Nanobody mutations against a YlbF family regulator

The helical site on this YlbF family regulator from Gammaproteobacteria posed a problem of mixed chemistry. Acidic and basic side chains lay among polar amides and patches of leucine and valine, so a binder had to cover greasy surface without stranding nearby charges. All structures and binding effects described here were computed, and none was tested experimentally.

The target sequence was: MTTQVHALIKESPELAQDLQDMCDDDANFARQAAEFAVLAERLAAVQAGNESLSAEDRLLLEQQCSAQQAILLRKLTHPAGGCCGGCGG

The starting binder, a 124-residue nanobody, was: QVQLQESGGGLVQAGGSLRLSCAASGRTLILSDMGWFRQAPGKEREFVAAVSLITGGTYYADSVKGRFTISRDNAKNTVFLQMNSLKPEDTAVYYCAGGEQPDNPEDSSDFDYWGKGTQVTVSS

Computed backbone of the complex, before any changes:
Amino acid sequence: MTTQVHALIKESPELAQDLQDMCDDDANFARQAAEFAVLAERLAAVQAGNESLSAEDRLLLEQQCSAQQAILLRKLTHPAGGCCGGCGG
Amino acid sequence: QVQLQESGGGLVQAGGSLRLSCAASGRTLILSDMGWFRQAPGKEREFVAAVSLITGGTYYADSVKGRFTISRDNAKNTVFLQMNSLKPEDTAVYYCAGGEQPDNPEDSSDFDYWGKGTQVTVSS
């Protein structure tokens, strides 16, 4: 399990296998997951006081993390490819 | 809120090299990716290369892979495109693009900010 995959499943651990499968199969998803992991790590450092940002930049970082996480979780639960009947989801 | 300015274009003979630069200014923290697209006369704009300003990961069109290199400076406000082994078919206007979390960095519609373009002409 890659670092970016670990950061995402911290919030939704029940999706761990689906997450790994999507990263293996979809290069754009893997890219977005890697970006989220870096953003999430930076936000944690800011929240812990190990890095400082202005209030405006901190809000932007929080919004970027939330937005990227939502996109990734949506893709993970509604994968592209039009699976009918037998997909199982 | 973000302005992009390309430079480094020009005329070069086939087999030659050019280095394009794109300087970002304004509220550049909102950008997660920057890239290069190009458009030849009578053709649609096509993807060339992109880099994540967050991870440093790079992505290339198959037609330029091995010949072009995208990079960024440490401040992440400037992106470079080193173009080697240039061919006449590389002739185009090259556009710098910046995106706020593009879904597909190879898709020009996913980029929010664009420069005015710089002409690259490769003579045979």

Numbering ran sequentially along each chain, without an antibody numbering scheme. Each round mutated the baseline, meaning the best design so far, and was compared with it.

Round 1 tried L29I+N104D. In the binder, Leu29 of CDR1 lay against target Asp57 and Leu60, its backbone hydrogen bonded to Gln64, while Asn104 of CDR3 touched target Asn28. The pair was predicted to be indistinguishable from the baseline and was not kept. Both replacements preserved the packing, as their similar sizes would suggest. The backbone bond disappeared, and binder Arg27 reached target Leu60.

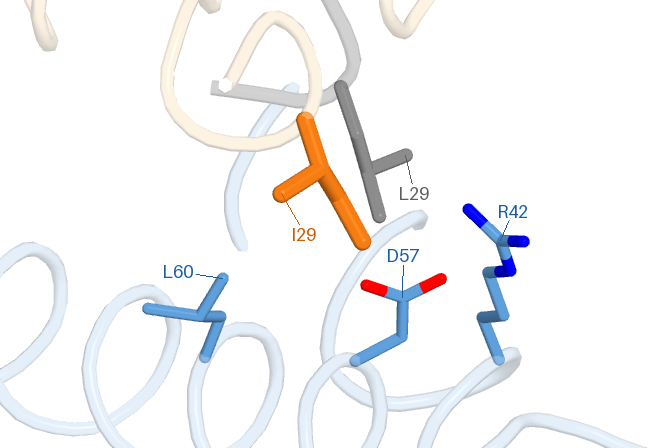
L29I near target Arg42, Asp57 and Leu60, with the old side chain gray, the new one orange and target residues blue. Each close-up shows one of several predicted models, with close polar atoms joined by dashes; only those that persist from model to model count as bonds in the text.

Round 2 made D33Y+S52E. Asp33 in CDR1 formed a salt bridge with target Arg31 while sitting near the like charge of Glu35, to which Ser52 in CDR2 hydrogen bonded. The bottom line was far poorer predicted binding. No reliable pose emerged. Removing a salt bridge and pointing another acid at target Glu35 were both plausible causes.

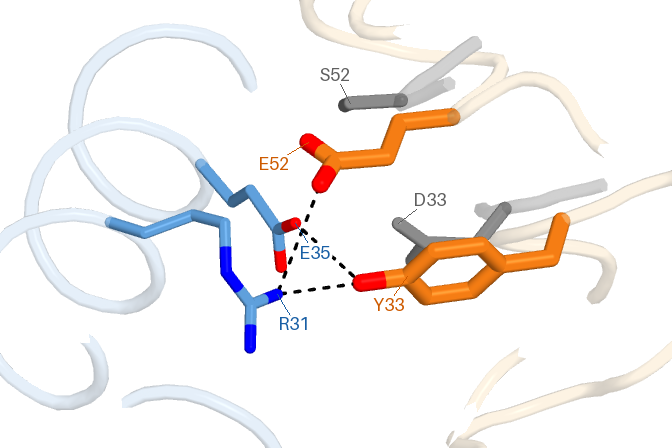
D33Y+S52E beside target Arg31 and Glu35.

Round 3 combined L29K+I54Y. Leu29 still rested on target Asp57 and Leu60, and Ile54 in CDR2 covered target Glu35, Val38 and Leu39. Bearing both mutations, the binder was predicted to bind more strongly, and it became the baseline. Lys29 traded the Leu60 contact for a salt bridge with Asp57. Tyr54 gave up Val38 but hydrogen bonded to target Gln64, against which binder Gln101 now also packed. Either new polar bond could have helped.

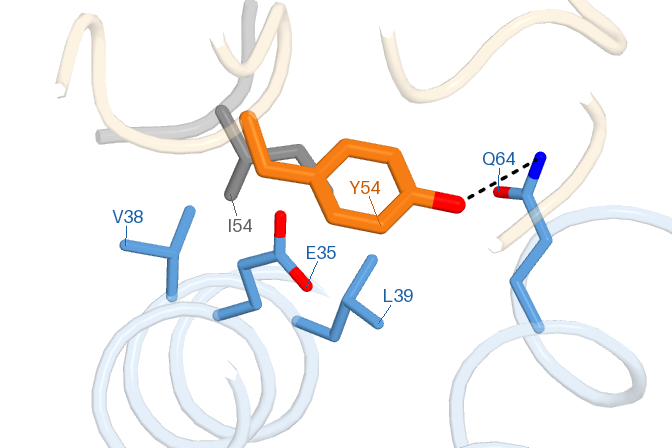
I54Y among target Glu35, Val38, Leu39 and Gln64.

Round 4 introduced Y59D+P105D, replacing a CDR2 tyrosine and a CDR3 proline that both leaned on target Arg31. Predicted affinity fell sharply. The variant could not be placed with confidence. Although acids might seem natural partners for arginine, its long side chain also offers a packing surface, which the two rings may have suited better.

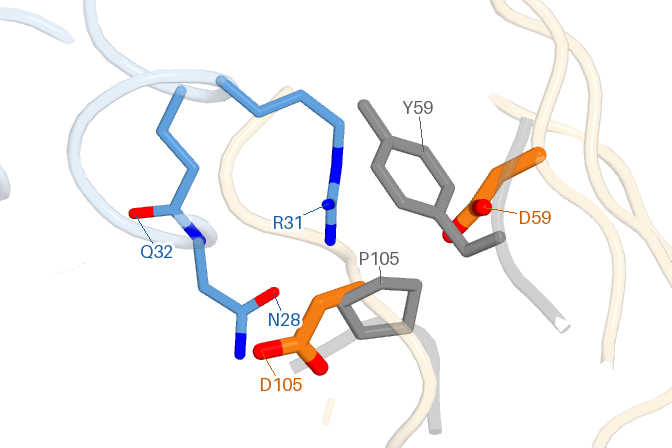
Y59D+P105D near target Asn28, Arg31 and Gln32.

Round 5 tested K29E+Y54N. Lys29 was paired with target Asp57, and Tyr54 contacted target Glu35, Leu39 and Gln64. With these mutations, the complex was expected to form far less readily. The model gave no dependable arrangement. Glutamate would have faced a like charge at Asp57, and asparagine offered little to cover Leu39, so either could have been responsible.

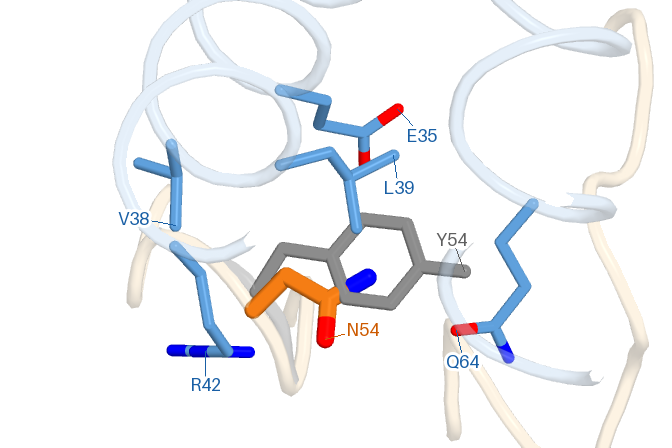
Y54N overlaid on the baseline pose, with target Glu35, Val38, Leu39 and Gln64.

Round 6 made Y54V alone, removing the ring that lay on target Glu35 and Leu39 and bonded to Gln64. It was predicted to bind about as tightly as the baseline, so Tyr54 stayed. Valine touched Glu35, Val38 and Leu39, while binder Gln101 lost its hydrogen bond to target Gln68. Nonpolar packing apparently sufficed at position 54, without the tyrosine's hydrogen bond.

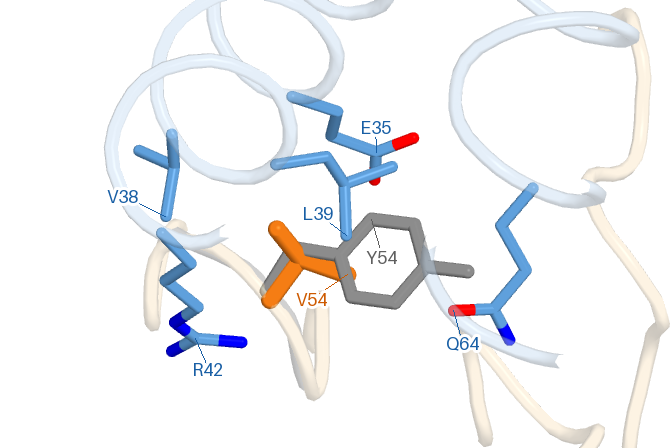
Y54V against target Glu35, Val38, Leu39 and Gln64.

Round 7 paired K29R+P102A. Lys29 held the salt bridge to target Asp57, and the backbone of Pro102 in CDR3 hydrogen bonded to target Arg31. The computed result was much poorer binding. No trustworthy pose was found. Arginine preserved the charge, so its bulkier tip or the loss of proline's restraint on the loop may have been the difficulty.

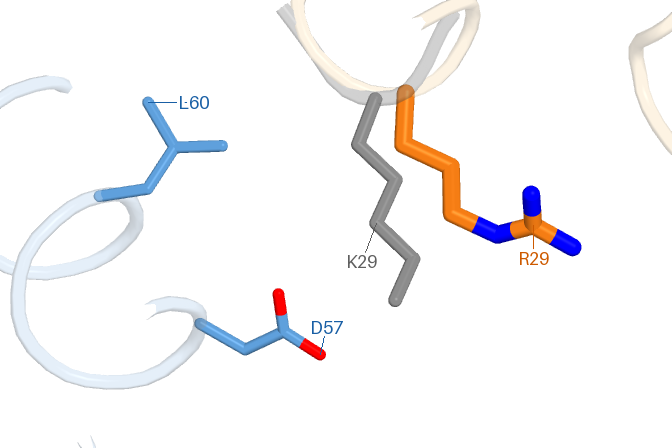
K29R overlaid on the baseline pose, beside target Asp57 and Leu60.

Round 8 tried T55S+Y59S in CDR2, where Thr55 sat against target Ala34 and Glu35 and Tyr59 against target Arg31. Carrying two serines, the binder was predicted to bind far less strongly. Ser55 kept its contacts, but Ser59 only grazed Asn28 and Arg31. The backbone bonds of binder Pro102 and Asp103 also shifted to target Gln32. Lost cover over Arg31 was a likely cause, though not an isolated one.

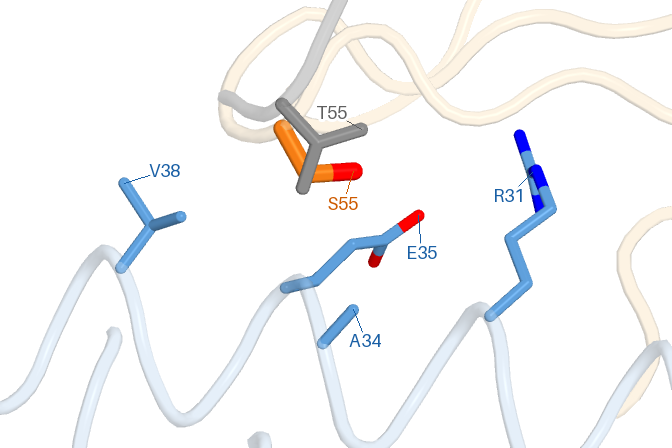
T55S near target Arg31, Ala34, Glu35 and Val38.

Round 9 made N104P at a CDR3 residue that by then only brushed target Asn28 and Arg31. Modelled affinity dropped steeply. The pose became uncertain, which such faint contacts could not explain. Proline removes a backbone NH and restricts backbone angles, so it may have distorted the loop.

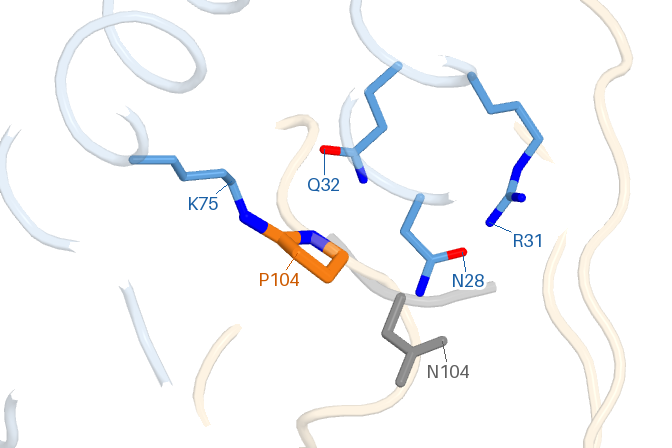
N104P near target Asn28, Arg31, Gln32 and Lys75.

Round 10 introduced K29Y+D103L. Lys29 paired with target Asp57. Asp103 in CDR3 made a salt bridge to target Lys75, a hydrogen bond to Gln32 and backbone bonds to Asn28 and Arg31. The mutated complex was expected to form much less readily. No convincing placement resulted. Two salt bridges had been removed together, but awkward fit of the larger side chains was also possible.

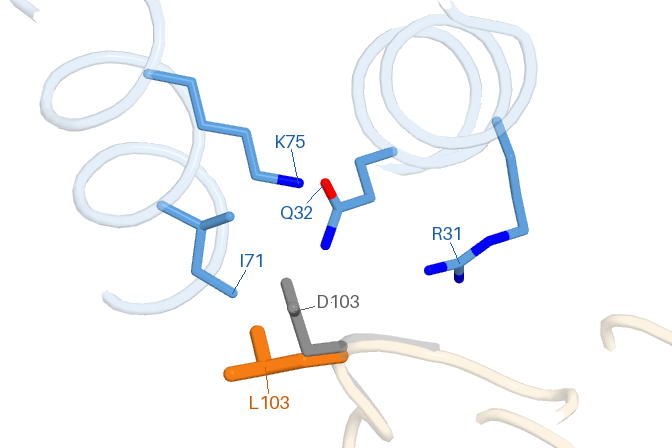
D103L overlaid on the baseline pose, with target Arg31, Gln32, Ile71 and Lys75.

Round 11 combined K29L+Q101F, exchanging the lysine at target Asp57 and a CDR3 glutamine that hydrogen bonded to target Gln68 and the backbone of Gln64. This variant was predicted to bind more tightly and became the baseline. The restored Leu29 lay on Asp57 and Leu60. Phe101 packed against target Leu39, Gln64 and Gln68, with a backbone bond to Gln32. Binder Tyr54 swapped its Gln64 bond for contact with Val38, and the backbone of binder Ile30 bonded to Gln64. Broader packing seemed to outweigh the lost polar bonds.

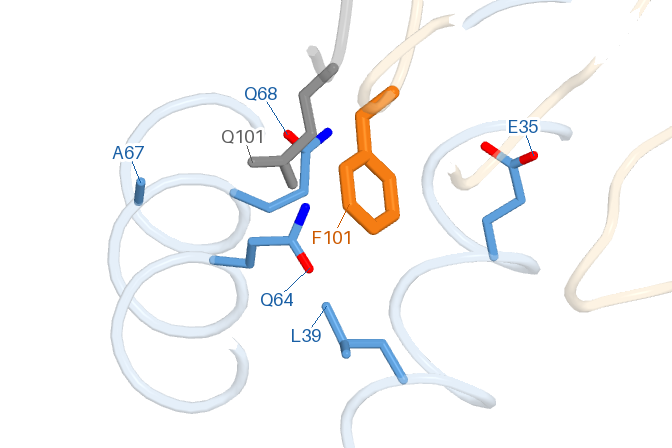
Q101F among target Glu35, Leu39, Gln64, Ala67 and Gln68.

Round 12 tested F101L alone, replacing the ring that spanned target Leu39, Gln64 and Gln68. The verdict was far poorer predicted binding. Leucine retained only Gln68 and lost the backbone bond to Gln32. Hydrophobicity alone was apparently insufficient, and the reach and flat face of phenylalanine probably mattered.

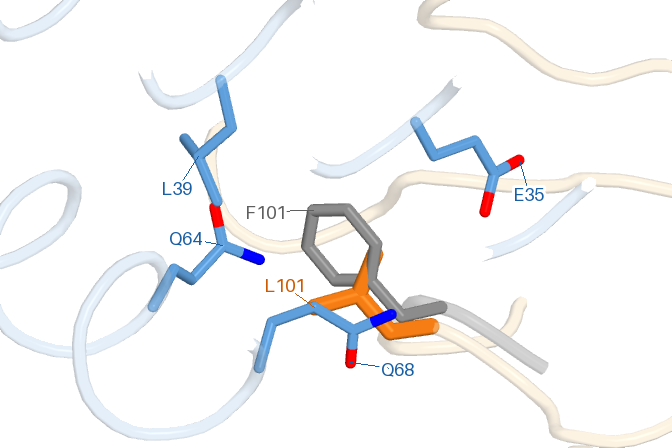
F101L beside target Glu35, Leu39, Gln64 and Gln68.

Round 13 made D103Q, neutralizing the residue that bonded to target Gln32 and Lys75 and, through its backbone, to Arg31. With glutamine there, the binder was predicted to bind with about the same strength, and Asp103 was retained. Only the backbone bond survived. The salt bridge therefore seemed to contribute little, perhaps because water competed for both charges.

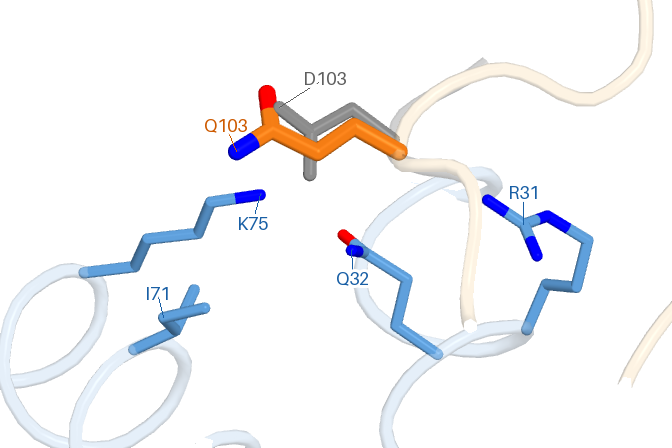
D103Q near target Arg31, Gln32, Ile71 and Lys75.

Round 14 tried T55H, where threonine nestled against target Ala34 and Glu35. Predicted affinity went far down. Histidine touched the same two residues, so the contacts did not explain the loss. Its ring may have been too large for a position so close to the helix.

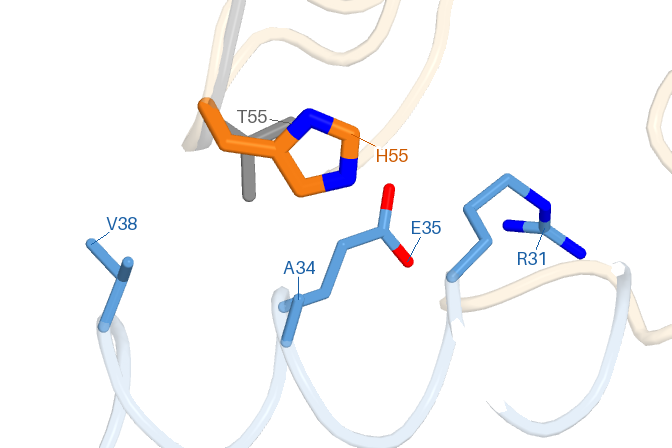
T55H against target Arg31, Ala34, Glu35 and Val38.

Round 15 made P105I, changing the CDR3 proline that rested on target Arg31. The complex was expected to form more readily, and this became the baseline. Ile105 kept that packing and added a backbone hydrogen bond to target Asn28, although binder Asp103 lost its backbone bond to Arg31 and Asn104 left Asn28. Isoleucine probably helped by supplying the backbone NH that proline lacks while remaining nonpolar.

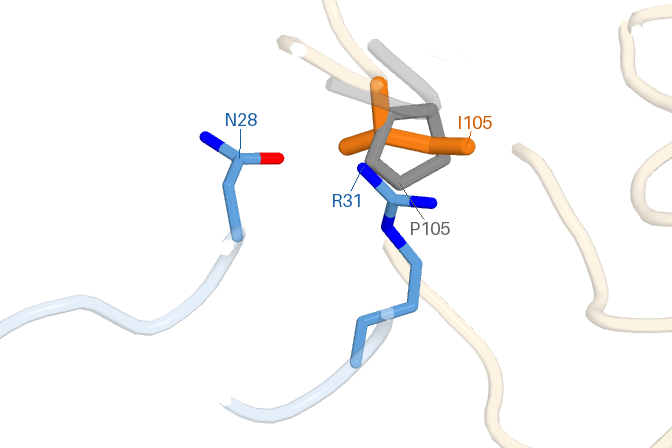
P105I beside target Asn28 and Arg31.

Round 16 paired D103I+I105Q. Asp103 bonded to target Gln32 and Lys75, and Ile105 engaged target Asn28 and Arg31. The pair was predicted to bind more loosely than the baseline. Ile103 made only a backbone bond to Arg31, Gln105 kept both contacts, and binder Glu100 lost a hydrogen bond to target Gln64. A greasy residue in polar surroundings at 103, or less nonpolar cover at 105, could have accounted for it.

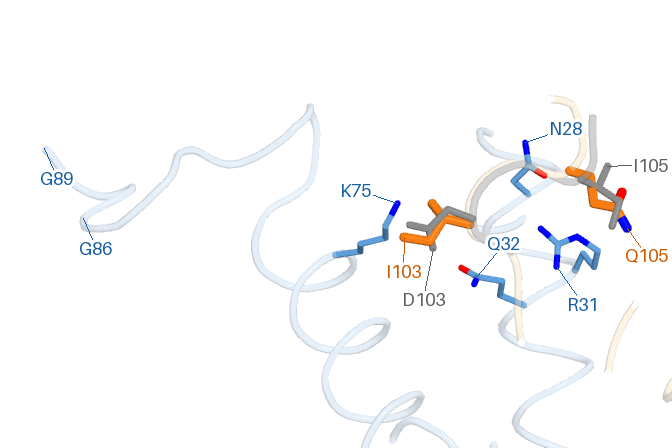
D103I+I105Q near target Asn28, Arg31, Gln32 and Lys75.

Round 17 introduced D33Y+I105W on either side of target Arg31, with which Asp33 formed a salt bridge and against which Ile105 packed. The outcome was much poorer modelled binding. Tyr33 hydrogen bonded to Arg31 and Glu35, while Trp105 touched Arg31 but lacked the backbone bond to Asn28. Binder Ser52, Thr55 and Tyr59 each lost a packing contact, suggesting that the added bulk displaced CDR2.

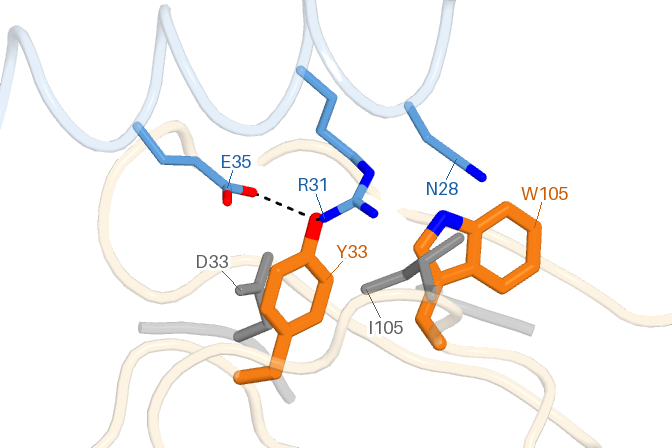
D33Y+I105W around target Asn28, Arg31 and Glu35.

Round 18 combined L29K+S52V. Leu29 now lay on target Asp57 and Leu61, and Ser52 touched and hydrogen bonded to target Glu35. So mutated, the binder was predicted to bind less strongly. Lys29 regained the Asp57 salt bridge but left Leu61, and Val52 packed on Arg31 and Glu35 without a hydrogen bond. Binder Arg27, Ile30 and Thr55 also lost contacts. Since lysine had served in an earlier baseline, the missing hydroxyl was a reasonable but unproven suspect.

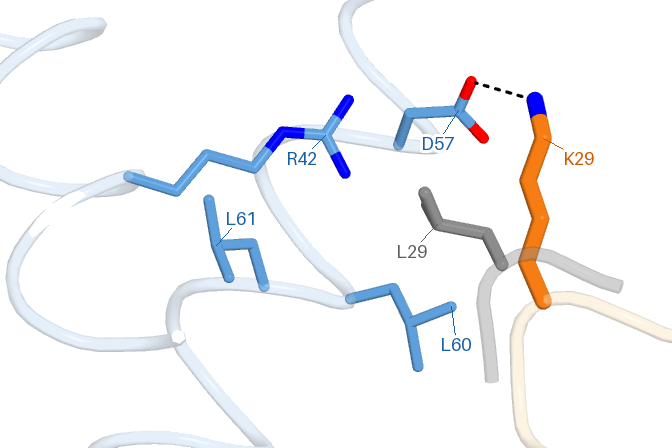
L29K near target Arg42, Asp57, Leu60 and Leu61.

Round 19 tried D33E+D103E, lengthening the acids paired with target Arg31 and Lys75. Predicted affinity stayed about level, and the baseline stood. Both salt bridges persisted, as did the like-charge approach to target Glu35. Binder positions 102 and 103 lost their bonds to target Gln32, while binder Arg27 gained contact with target Glu56. Extra length seemed tolerable with the charges preserved.

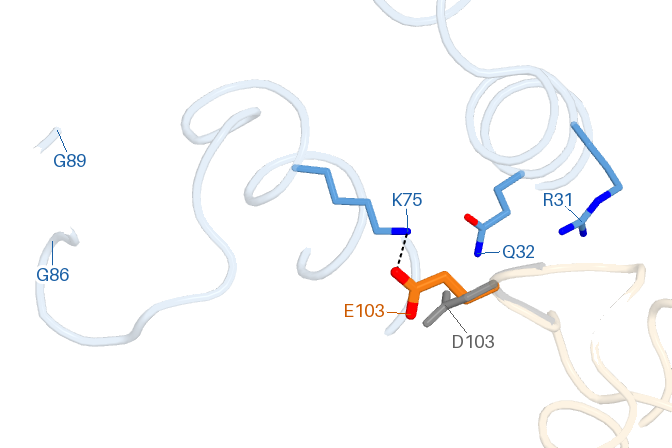
D103E near target Arg31, Gln32 and Lys75.

The best design was the one from round 15, carrying I54Y+Q101F+P105I, with position 29 back at leucine. It had a confidently modelled interface and was predicted to bind far better than the starting nanobody.

Its sequence was: QVQLQESGGGLVQAGGSLRLSCAASGRTLILSDMGWFRQAPGKEREFVAAVSLYTGGTYYADSVKGRFTISRDNAKNTVFLQMNSLKPEDTAVYYCAGGEFPDNIEDSSDFDYWGKGTQVTVSS

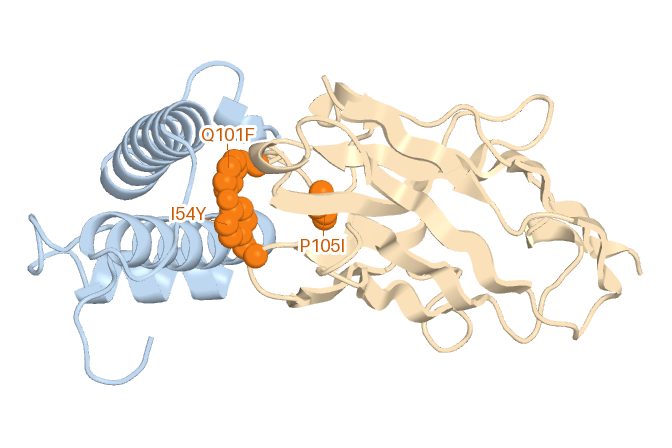
The final complex, with the target pale blue, the binder pale orange and side chains that differ from the start as orange spheres.

The predictions favored a binder that packed across this site and placed polar groups selectively. The clearest preferences were phenylalanine over leucine at 101, spanning target Glu35, Leu39, Gln64 and Gln68, and isoleucine over proline at 105, covering target Arg31 with its backbone bonded to Asn28. Tyrosine or valine at 54 suited target Val38 and Leu39. Leucine at 29 suited the patch around target Asp57 and Leu61, although isoleucine and lysine were accommodated in some combinations. Position 103 accepted aspartate, glutamate or glutamine.

On evidence from paired mutations only, the predictions also favored keeping an acid at 33 and Tyr59 against target Arg31, Ser52 beside target Glu35, and Pro102 in CDR3. They argued directly against histidine at 55 and proline at 104. More tentatively, they disfavored new acids facing target Glu35 or Asp57, large aromatics at 33 and 105, and greasy side chains at 103.